# A minibinder against a helical face of a DUF5655 protein

The target was a DUF5655 domain-containing protein from Planctomycetota: MSDFEERLKQAAARGANRASQSMSEADRKKAEQEVLKGLHSKYRLVLSERIEQVMRKVIDLFPGFRFQTVFGESGWGAACMRDDLVLRKGQRENRYSRFEMAVRPLNEFYVLDLQAKGTIANRELLTRSFYQPLGEVDLDKFKELVEQWSLAYAELYTANR

The starting design was a minibinder of 63 residues: SVRATYRDADGNEREVNFEDVTPEDYARMSLAELANLFRAGGEAVDRLAEERRREDEERRRRQ

This is the structural model for those sequences.
Amino acid sequence: MSDFEERLKQAAARGANRASQSMSEADRKKAEQEVLKGLHSKYRLVLSERIEQVMRKVIDLFPGFRFQTVFGESGWGAACMRDDLVLRKGQRENRYSRFEMAVRPLNEFYVLDLQAKGTIANRELLTRSFYQPLGEVDLDKFKELVEQWSLAYAELYTANR
Amino acid sequence: SVRATYRDADGNEREVNFEDVTPEDYARMSLAELANLFRAGGEAVDRLAEERRREDEERRRRQ
């Protein structure tokens, strides 16, 4: 079609041939792993933004929850939490509720791993996990789960608070 | 945007917005180029994440 496109395809073919001829199997594996690492980072960015959007909607529905960005060993995402002082049988009791969603750090299996935990009035009532190999990720499916799990928490919170 | 700088097959440095790289682009690149691009892109994403974490902590301190 275009001369530039043809030259691009030829450059890619030359690069592939040189890489194939000069790379050991170990070097090829390392390069492929670097690509998967970057792809994981790209997907985590997209999902973290969606998680934050959904988490703020949960807060809008239930005044009293505070927002927190999640970064650390559990991954990258967001949470909302609240503390309630409740009088029960004449005694004060603190009730803690937290909803957290995060994309897990990259592991040796090279998957995109989305997890959620929901605590309501000191009881862990929601635990969710879903993963796909990084080469096979359906990002729309992950976005759908972020929504579905948030709806599940909202229902559980209303029923169990 | 997430800018990444990588070395192409001819030894030239290239800069792209990592968010805009498509599977069609991947198909035109050698494995070595892809590794360089995704390494740089992943590092750029990690820097963005750390920046957002720091901004969130500062916002909380002002409350």

The site ran mainly along a target helix, from R28 past V35, G38 and L39 to L45 and E49, and took in T69 on a strand and F71 and W76 in a loop. The binder laid its second helix along this face, helped by a loop and its first helix. All structures and binding effects here came from computation, not measurement. Each step made substitutions in the working design, the best one up to that point.

## The middle of the helix and its flanks

The first step was F38M, at a binder phenylalanine that lay against target V35, G38 and L39. The binder bearing F38M was predicted to stick better than the starting design, and became the working design. Methionine kept the same partners, while binder Y26 reached target L39, binder L34 met target V35, and binder E19 gained a backbone hydrogen bond to target K42. Binder L48 lost touch with target L45. A flexible chain probably suited the shallow surface over the glycine, letting its neighbours settle.

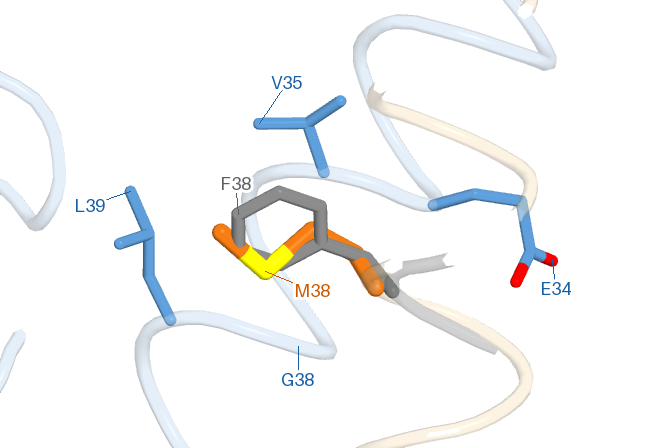
Binder F38M, old side chain gray and new orange, with target E34, V35, G38 and L39 in blue. The close-ups each come from a single predicted structure, whose polar contacts are dashed; a bond that most other predictions lack is treated as absent in the text.

Next came Y26W, L31K, G42A and V45M. Binder Y26 had touched target L39, L31 had rested on target R28, A31 and E32, G42 had grazed target S41, and V45 had met target S41, L45 and W76. This variant was predicted to engage the target far less strongly than the working design. It could not be placed reliably, so crowding by the larger side chains was only a possible explanation.

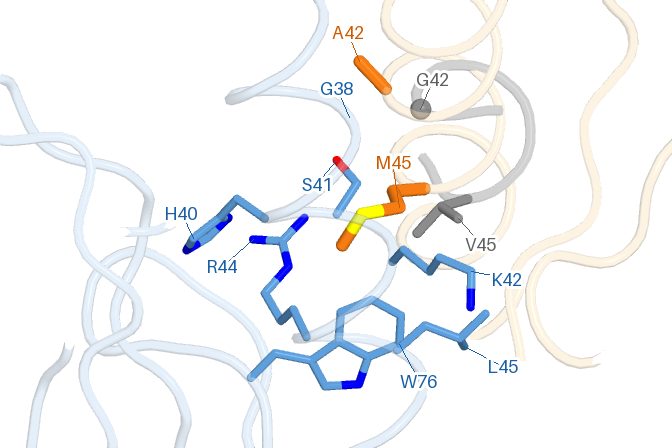
Binder V45M and G42A, laid onto the earlier pose, near target G38, S41, K42 and L45.

The next step paired E19V with A49L. Binder E19 had contacted target K42 and L45, close to the like charge of target E49, and binder A49 had touched target W76. With both introduced, predicted binding improved, and both were kept. Binder L49 lay against target R44 and L45, while V19 only brushed target K42 and L45. Binder Y26 hydrogen-bonded to target K42 and binder L48 regained target L45, though binder V45 left target W76. Either less repulsion or fuller packing could have been responsible.

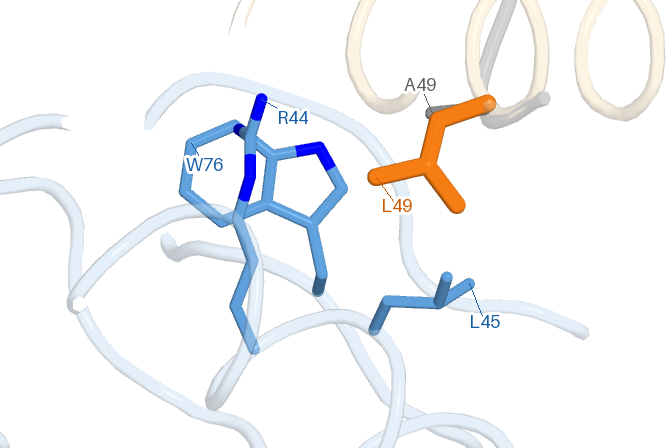
Binder A49L beside target R44, L45 and W76.

## The binder's N terminus and the ends of the site

S1G changed the binder's first residue, which had no lasting contact with the target. The binder bearing it was predicted to stick about as well as the working design, so serine stayed. Glycine made no lasting contact either, as suited a position outside the interface.

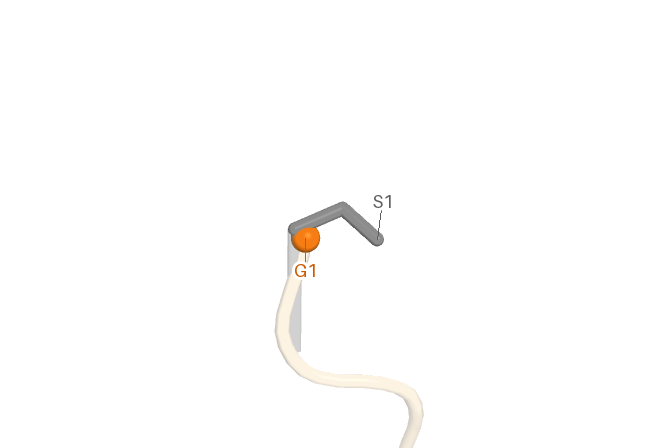
Binder S1G, with no target residue near enough to draw.

L31H replaced the binder leucine that rested on target R28, A31 and E32. The variant engaged the target far less strongly in the prediction, and was dropped. Histidine merely grazed target A31. Leucine had probably covered that alanine and the aliphatic stems of its charged neighbours in a way a flat, polar ring could not.

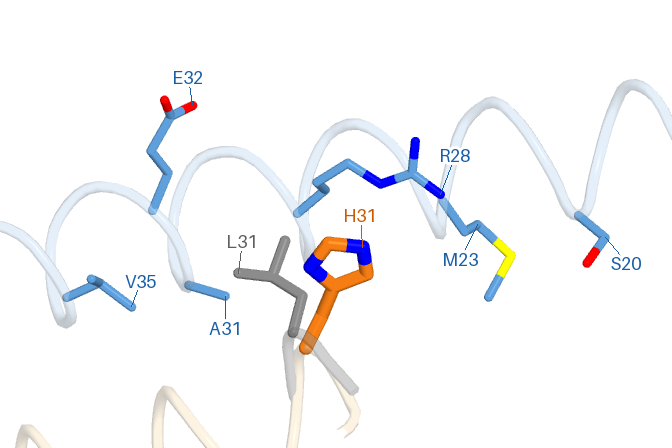
Binder L31H among target R28, A31, E32 and V35.

L31A shortened the same leucine, and came with D56N, at a binder aspartate that hydrogen-bonded to target T69 and touched F71. When the pair was introduced, computed binding declined steeply. The new alanine had no stable partner, and binder Y26 lost target L39. Asparagine kept the bond to target T69, though not the F71 contact, so the missing leucine was the likelier cause, without being isolated.

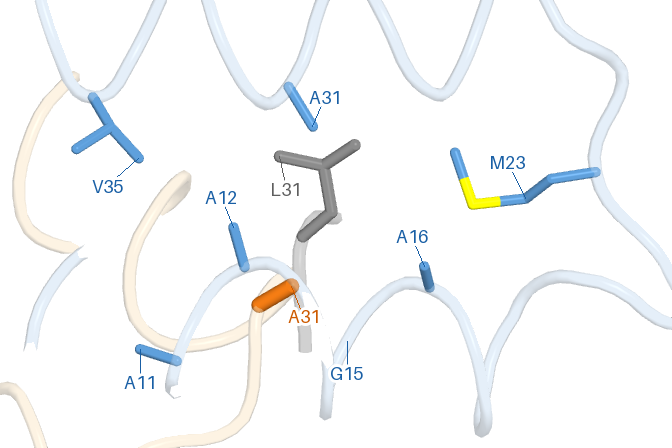
Binder L31A with target residues including M23, A31 and V35.

L31I, L49F, R52I and R53E followed together. Besides that leucine's patch, they involved binder L49 on target R44 and L45, the salt bridge from binder R52 to target E49, and binder R53 on target F71. The binder bearing them was predicted to stick worse than the working design. Binder F49 added target S48 and W76, and I52 and E53 both touched target F71, but I31 held only target E32. The salt bridge and the hydrogen bond to target T69 went too, and such losses seemingly outweighed the added packing.

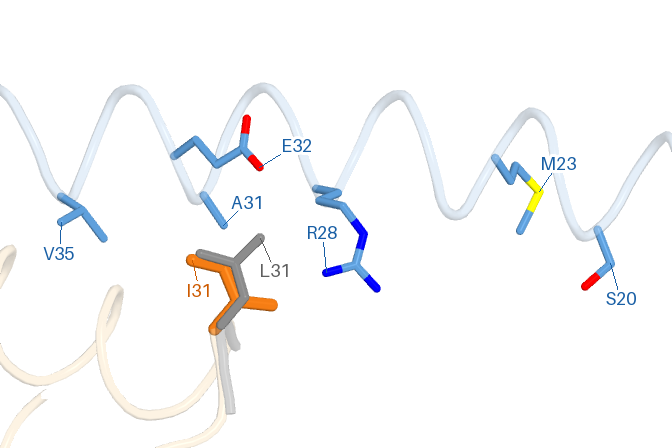
Binder L31I near target R28, A31 and E32.

## Around target S41 and L45

V45A trimmed a binder valine that sat against target S41 and L45. The variant was predicted to engage the target about as strongly as the working design, which stayed unchanged. Alanine kept only target S41, to which binder D46 now made a hydrogen bond. That bond may have offset the lost packing.

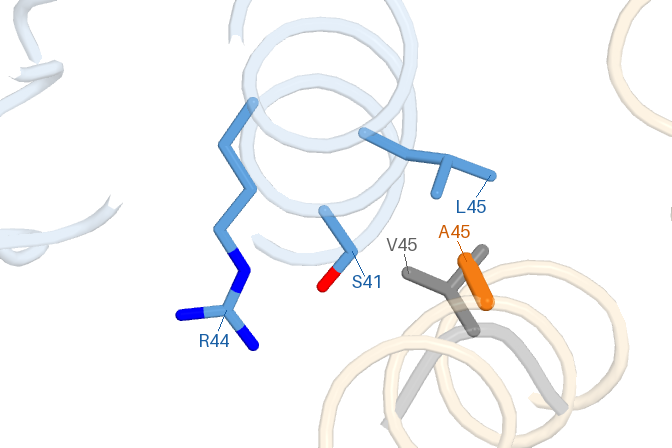
Binder V45A facing target S41, R44 and L45.

The next step combined F18H, A27L, A35V and L49E. Binder F18 had touched target K42, A35 target A31, and L49 target R44 and L45, while A27 had no regular partner. With these introduced, predicted binding fell sharply. No dependable bound structure emerged to explain it, though a charge against target L45 or extra bulk against target A31 could have been costly.

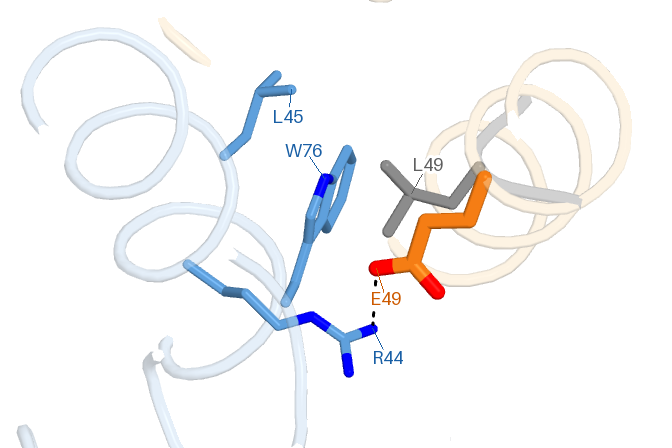
Binder L49E with target R44, L45 and W76.

V19D, A27W, V45G and R60Q were then tried together. Binder V19 had brushed target K42 and L45, V45 had met target S41 and L45, and R60 had touched target Q68; A27 lay outside the contact surface. This binder was expected to stick far worse than the working design, and its placement was uncertain. Glycine may have loosened the helix, and aspartate may have restored repulsion with target E49, but neither was tested alone.

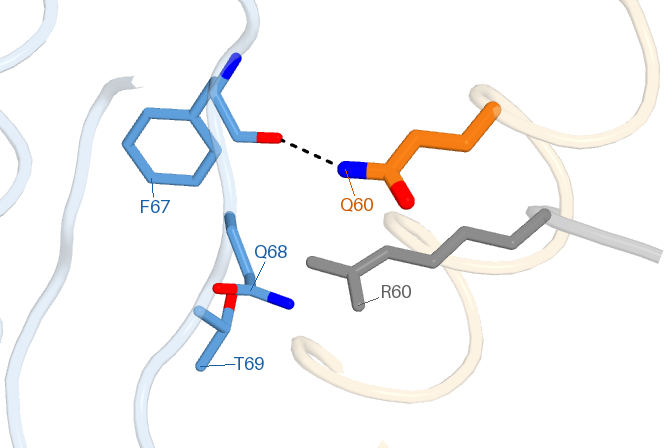
Binder R60Q beside target F67, Q68 and T69.

## Target E34 and the helix on either side

L31Y, L34T, R39Q and D56N came next. Binder L31 had covered target R28, A31 and E32, L34 had touched target V35, R39 had formed a salt bridge with target E34, and D56 had contacted target T69 and F71. The variant was modelled as engaging the target less strongly than the working design. Tyrosine shifted toward target D27, threonine and glutamine made only glancing contacts, and binder Y26 lost target L39 and K42. Asparagine hydrogen-bonded to target E52, R56 and T69, which apparently did not repay the disturbance along the helix.

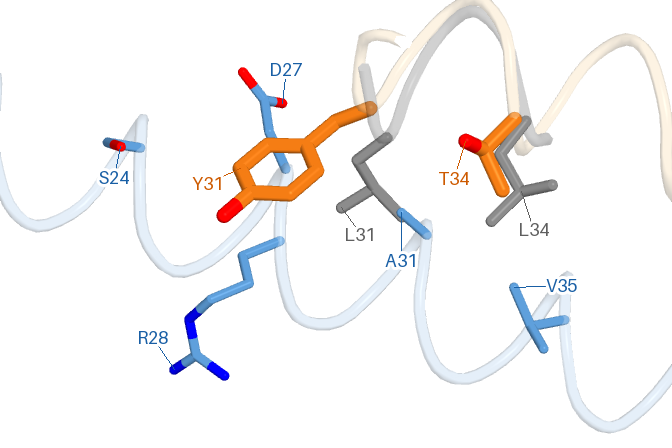
Binder L31Y and L34T, the old binder laid onto the new pose, near target D27, R28, A31 and V35.

V45M, on its own, lengthened the binder side chain facing target S41 and L45. When it was introduced, predicted binding dropped a long way. Methionine kept both partners and added target K42, yet binder R39 lost its salt bridge to target E34. Since alanine had been tolerated here, the longer chain probably wedged the helices out of their preferred fit.

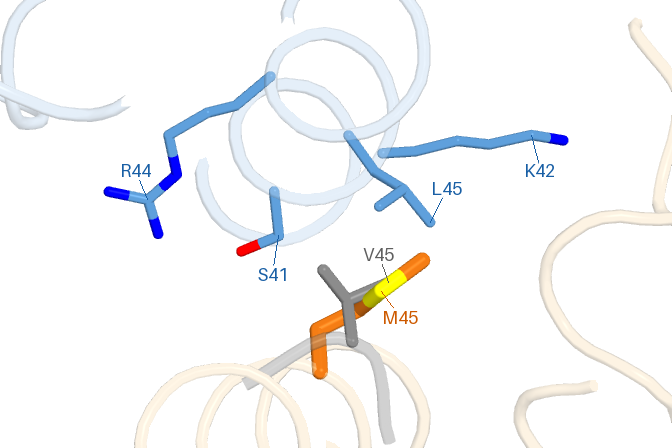
Binder V45M among target S41, K42, R44 and L45.

V19E and M38F, both reversions, were combined with A32E and R39A. Binder V19 had skimmed target K42 and L45, M38 had covered target V35, G38 and L39, R39 had paired with target E34, and A32 had no persistent contact. The binder bearing all four was predicted to stick far worse. Binder E19 again sat near the negative charge of target E49, A39 touched target E34 without a salt bridge, and E32 found no partner. Phenylalanine kept methionine's contacts, but the packing of binder Y26 and L34 was lost. Several penalties probably added up.

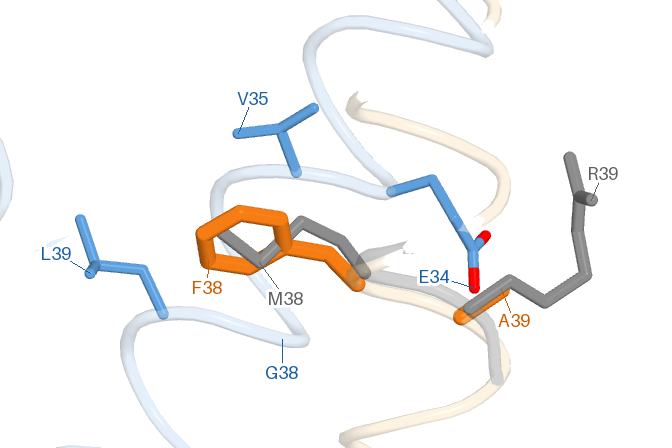
Binder M38F and R39A against target E34, V35, G38 and L39.

Another step made L31F, L34K, L48A and D56E. These binder residues had touched, respectively, the patch around target A31, target V35, target L45, and target T69 and F71. The variant was predicted to engage far less strongly than the working design. Without a trustworthy model of the complex the cause stayed open, though replacing three interface leucines plausibly spoiled the hydrophobic face.

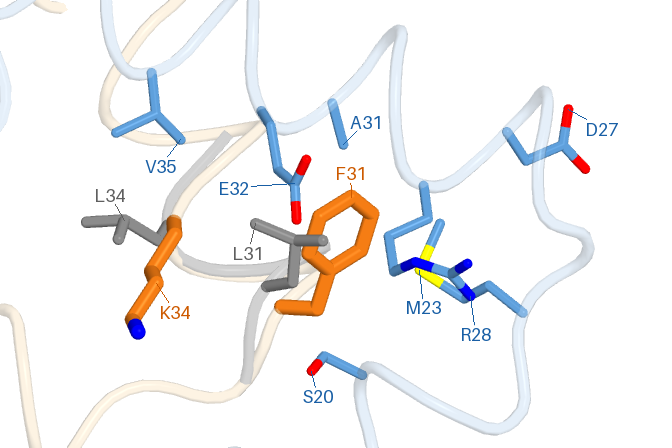
Binder L31F and L34K, laid onto the earlier pose, near target R28, A31, E32 and V35.

R39K exchanged the binder arginine paired with target E34 for another positive residue. Computed binding held roughly steady, and arginine was retained. Lysine lay against target E34 without forming the salt bridge, suggesting that a long, positive side chain nearby could suffice.

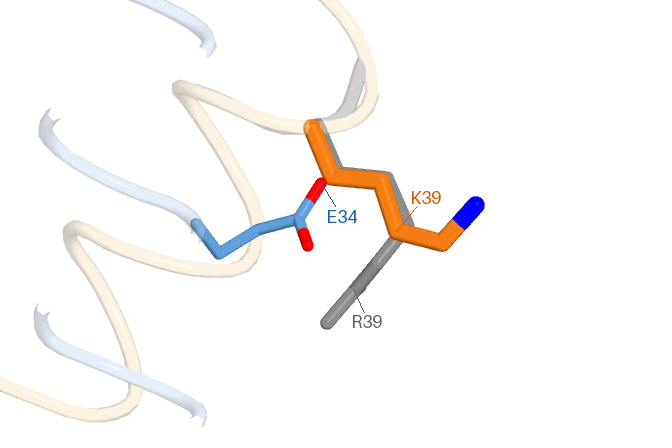
Binder R39K beside target E34.

## From target L39 to T69 and F71

Y26M, V45A, R53W and D56A were made together. Binder Y26 had touched target L39 and hydrogen-bonded to K42, V45 had met target S41 and L45, R53 had rested on target F71, and D56 had bonded to target T69 and touched F71. The binder bearing them was predicted to stick better than the working design, and replaced it. Binder M26 kept target L39, A45 kept both partners, and D46 bonded to target S41. Binder W53 spanned target T69 and F71, while A56 only grazed T69. The broad indole may have more than repaid the lost hydrogen bonds, but no single substitution could be credited.

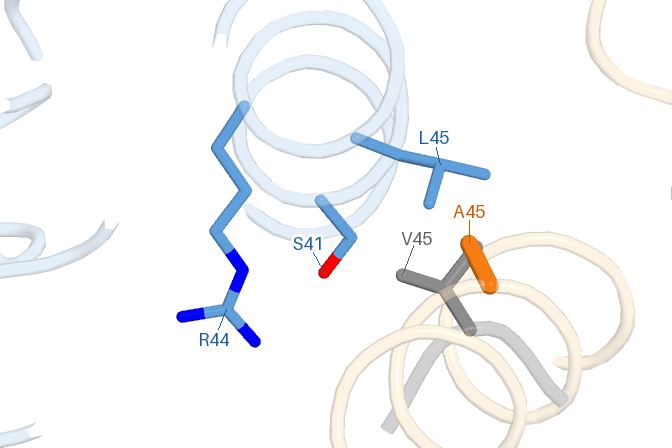
Binder V45A next to target S41, R44 and L45.

## The whole interface

The best design carried E19V, Y26M, F38M, V45A, A49L, R53W and D56A. It was predicted to bind far better than the start, with a confidently modelled interface.

Its sequence was: SVRATYRDADGNEREVNFVDVTPEDMARMSLAELANLMRAGGEAADRLLEERWREAEERRRRQ

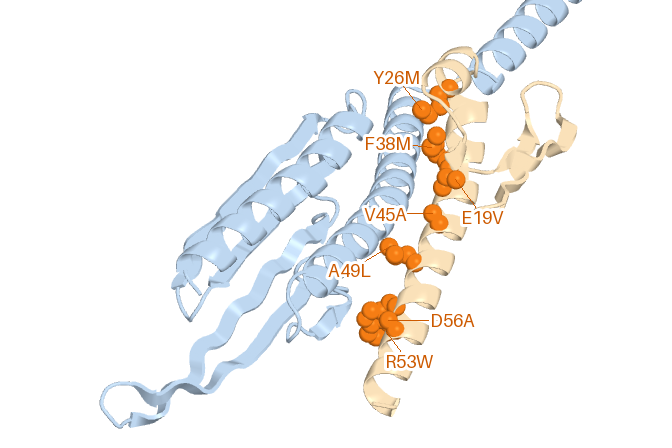
The final complex, target pale blue and binder pale orange, with side chains that differ from the start as orange spheres.

The predictions favored a closely fitted hydrophobic stripe along the target helix. Single substitutions gave the firmest evidence: leucine at binder position 31 against target R28, A31 and E32, methionine over phenylalanine at binder 38 against target V35, G38 and L39, and a small alanine or valine at binder 45 against target S41 and L45.

With less certainty, they favored leucines at binder 34, 48 and 49, an uncharged residue at 19, and tryptophan at 53 over target T69 and F71, accompanied by methionine at binder 26 and alanine at 56. Complementary charges bordered the stripe, with binder R39, D46 and R52 meeting target E34, R44 and E49, and lysine also serving at binder 39.

The predictions argued against replacing binder L31, placing methionine at binder 45 and, more tentatively, putting an acid at binder 19 near target E49. Added contacts were no guarantee of stronger predicted binding when they disturbed the fit elsewhere.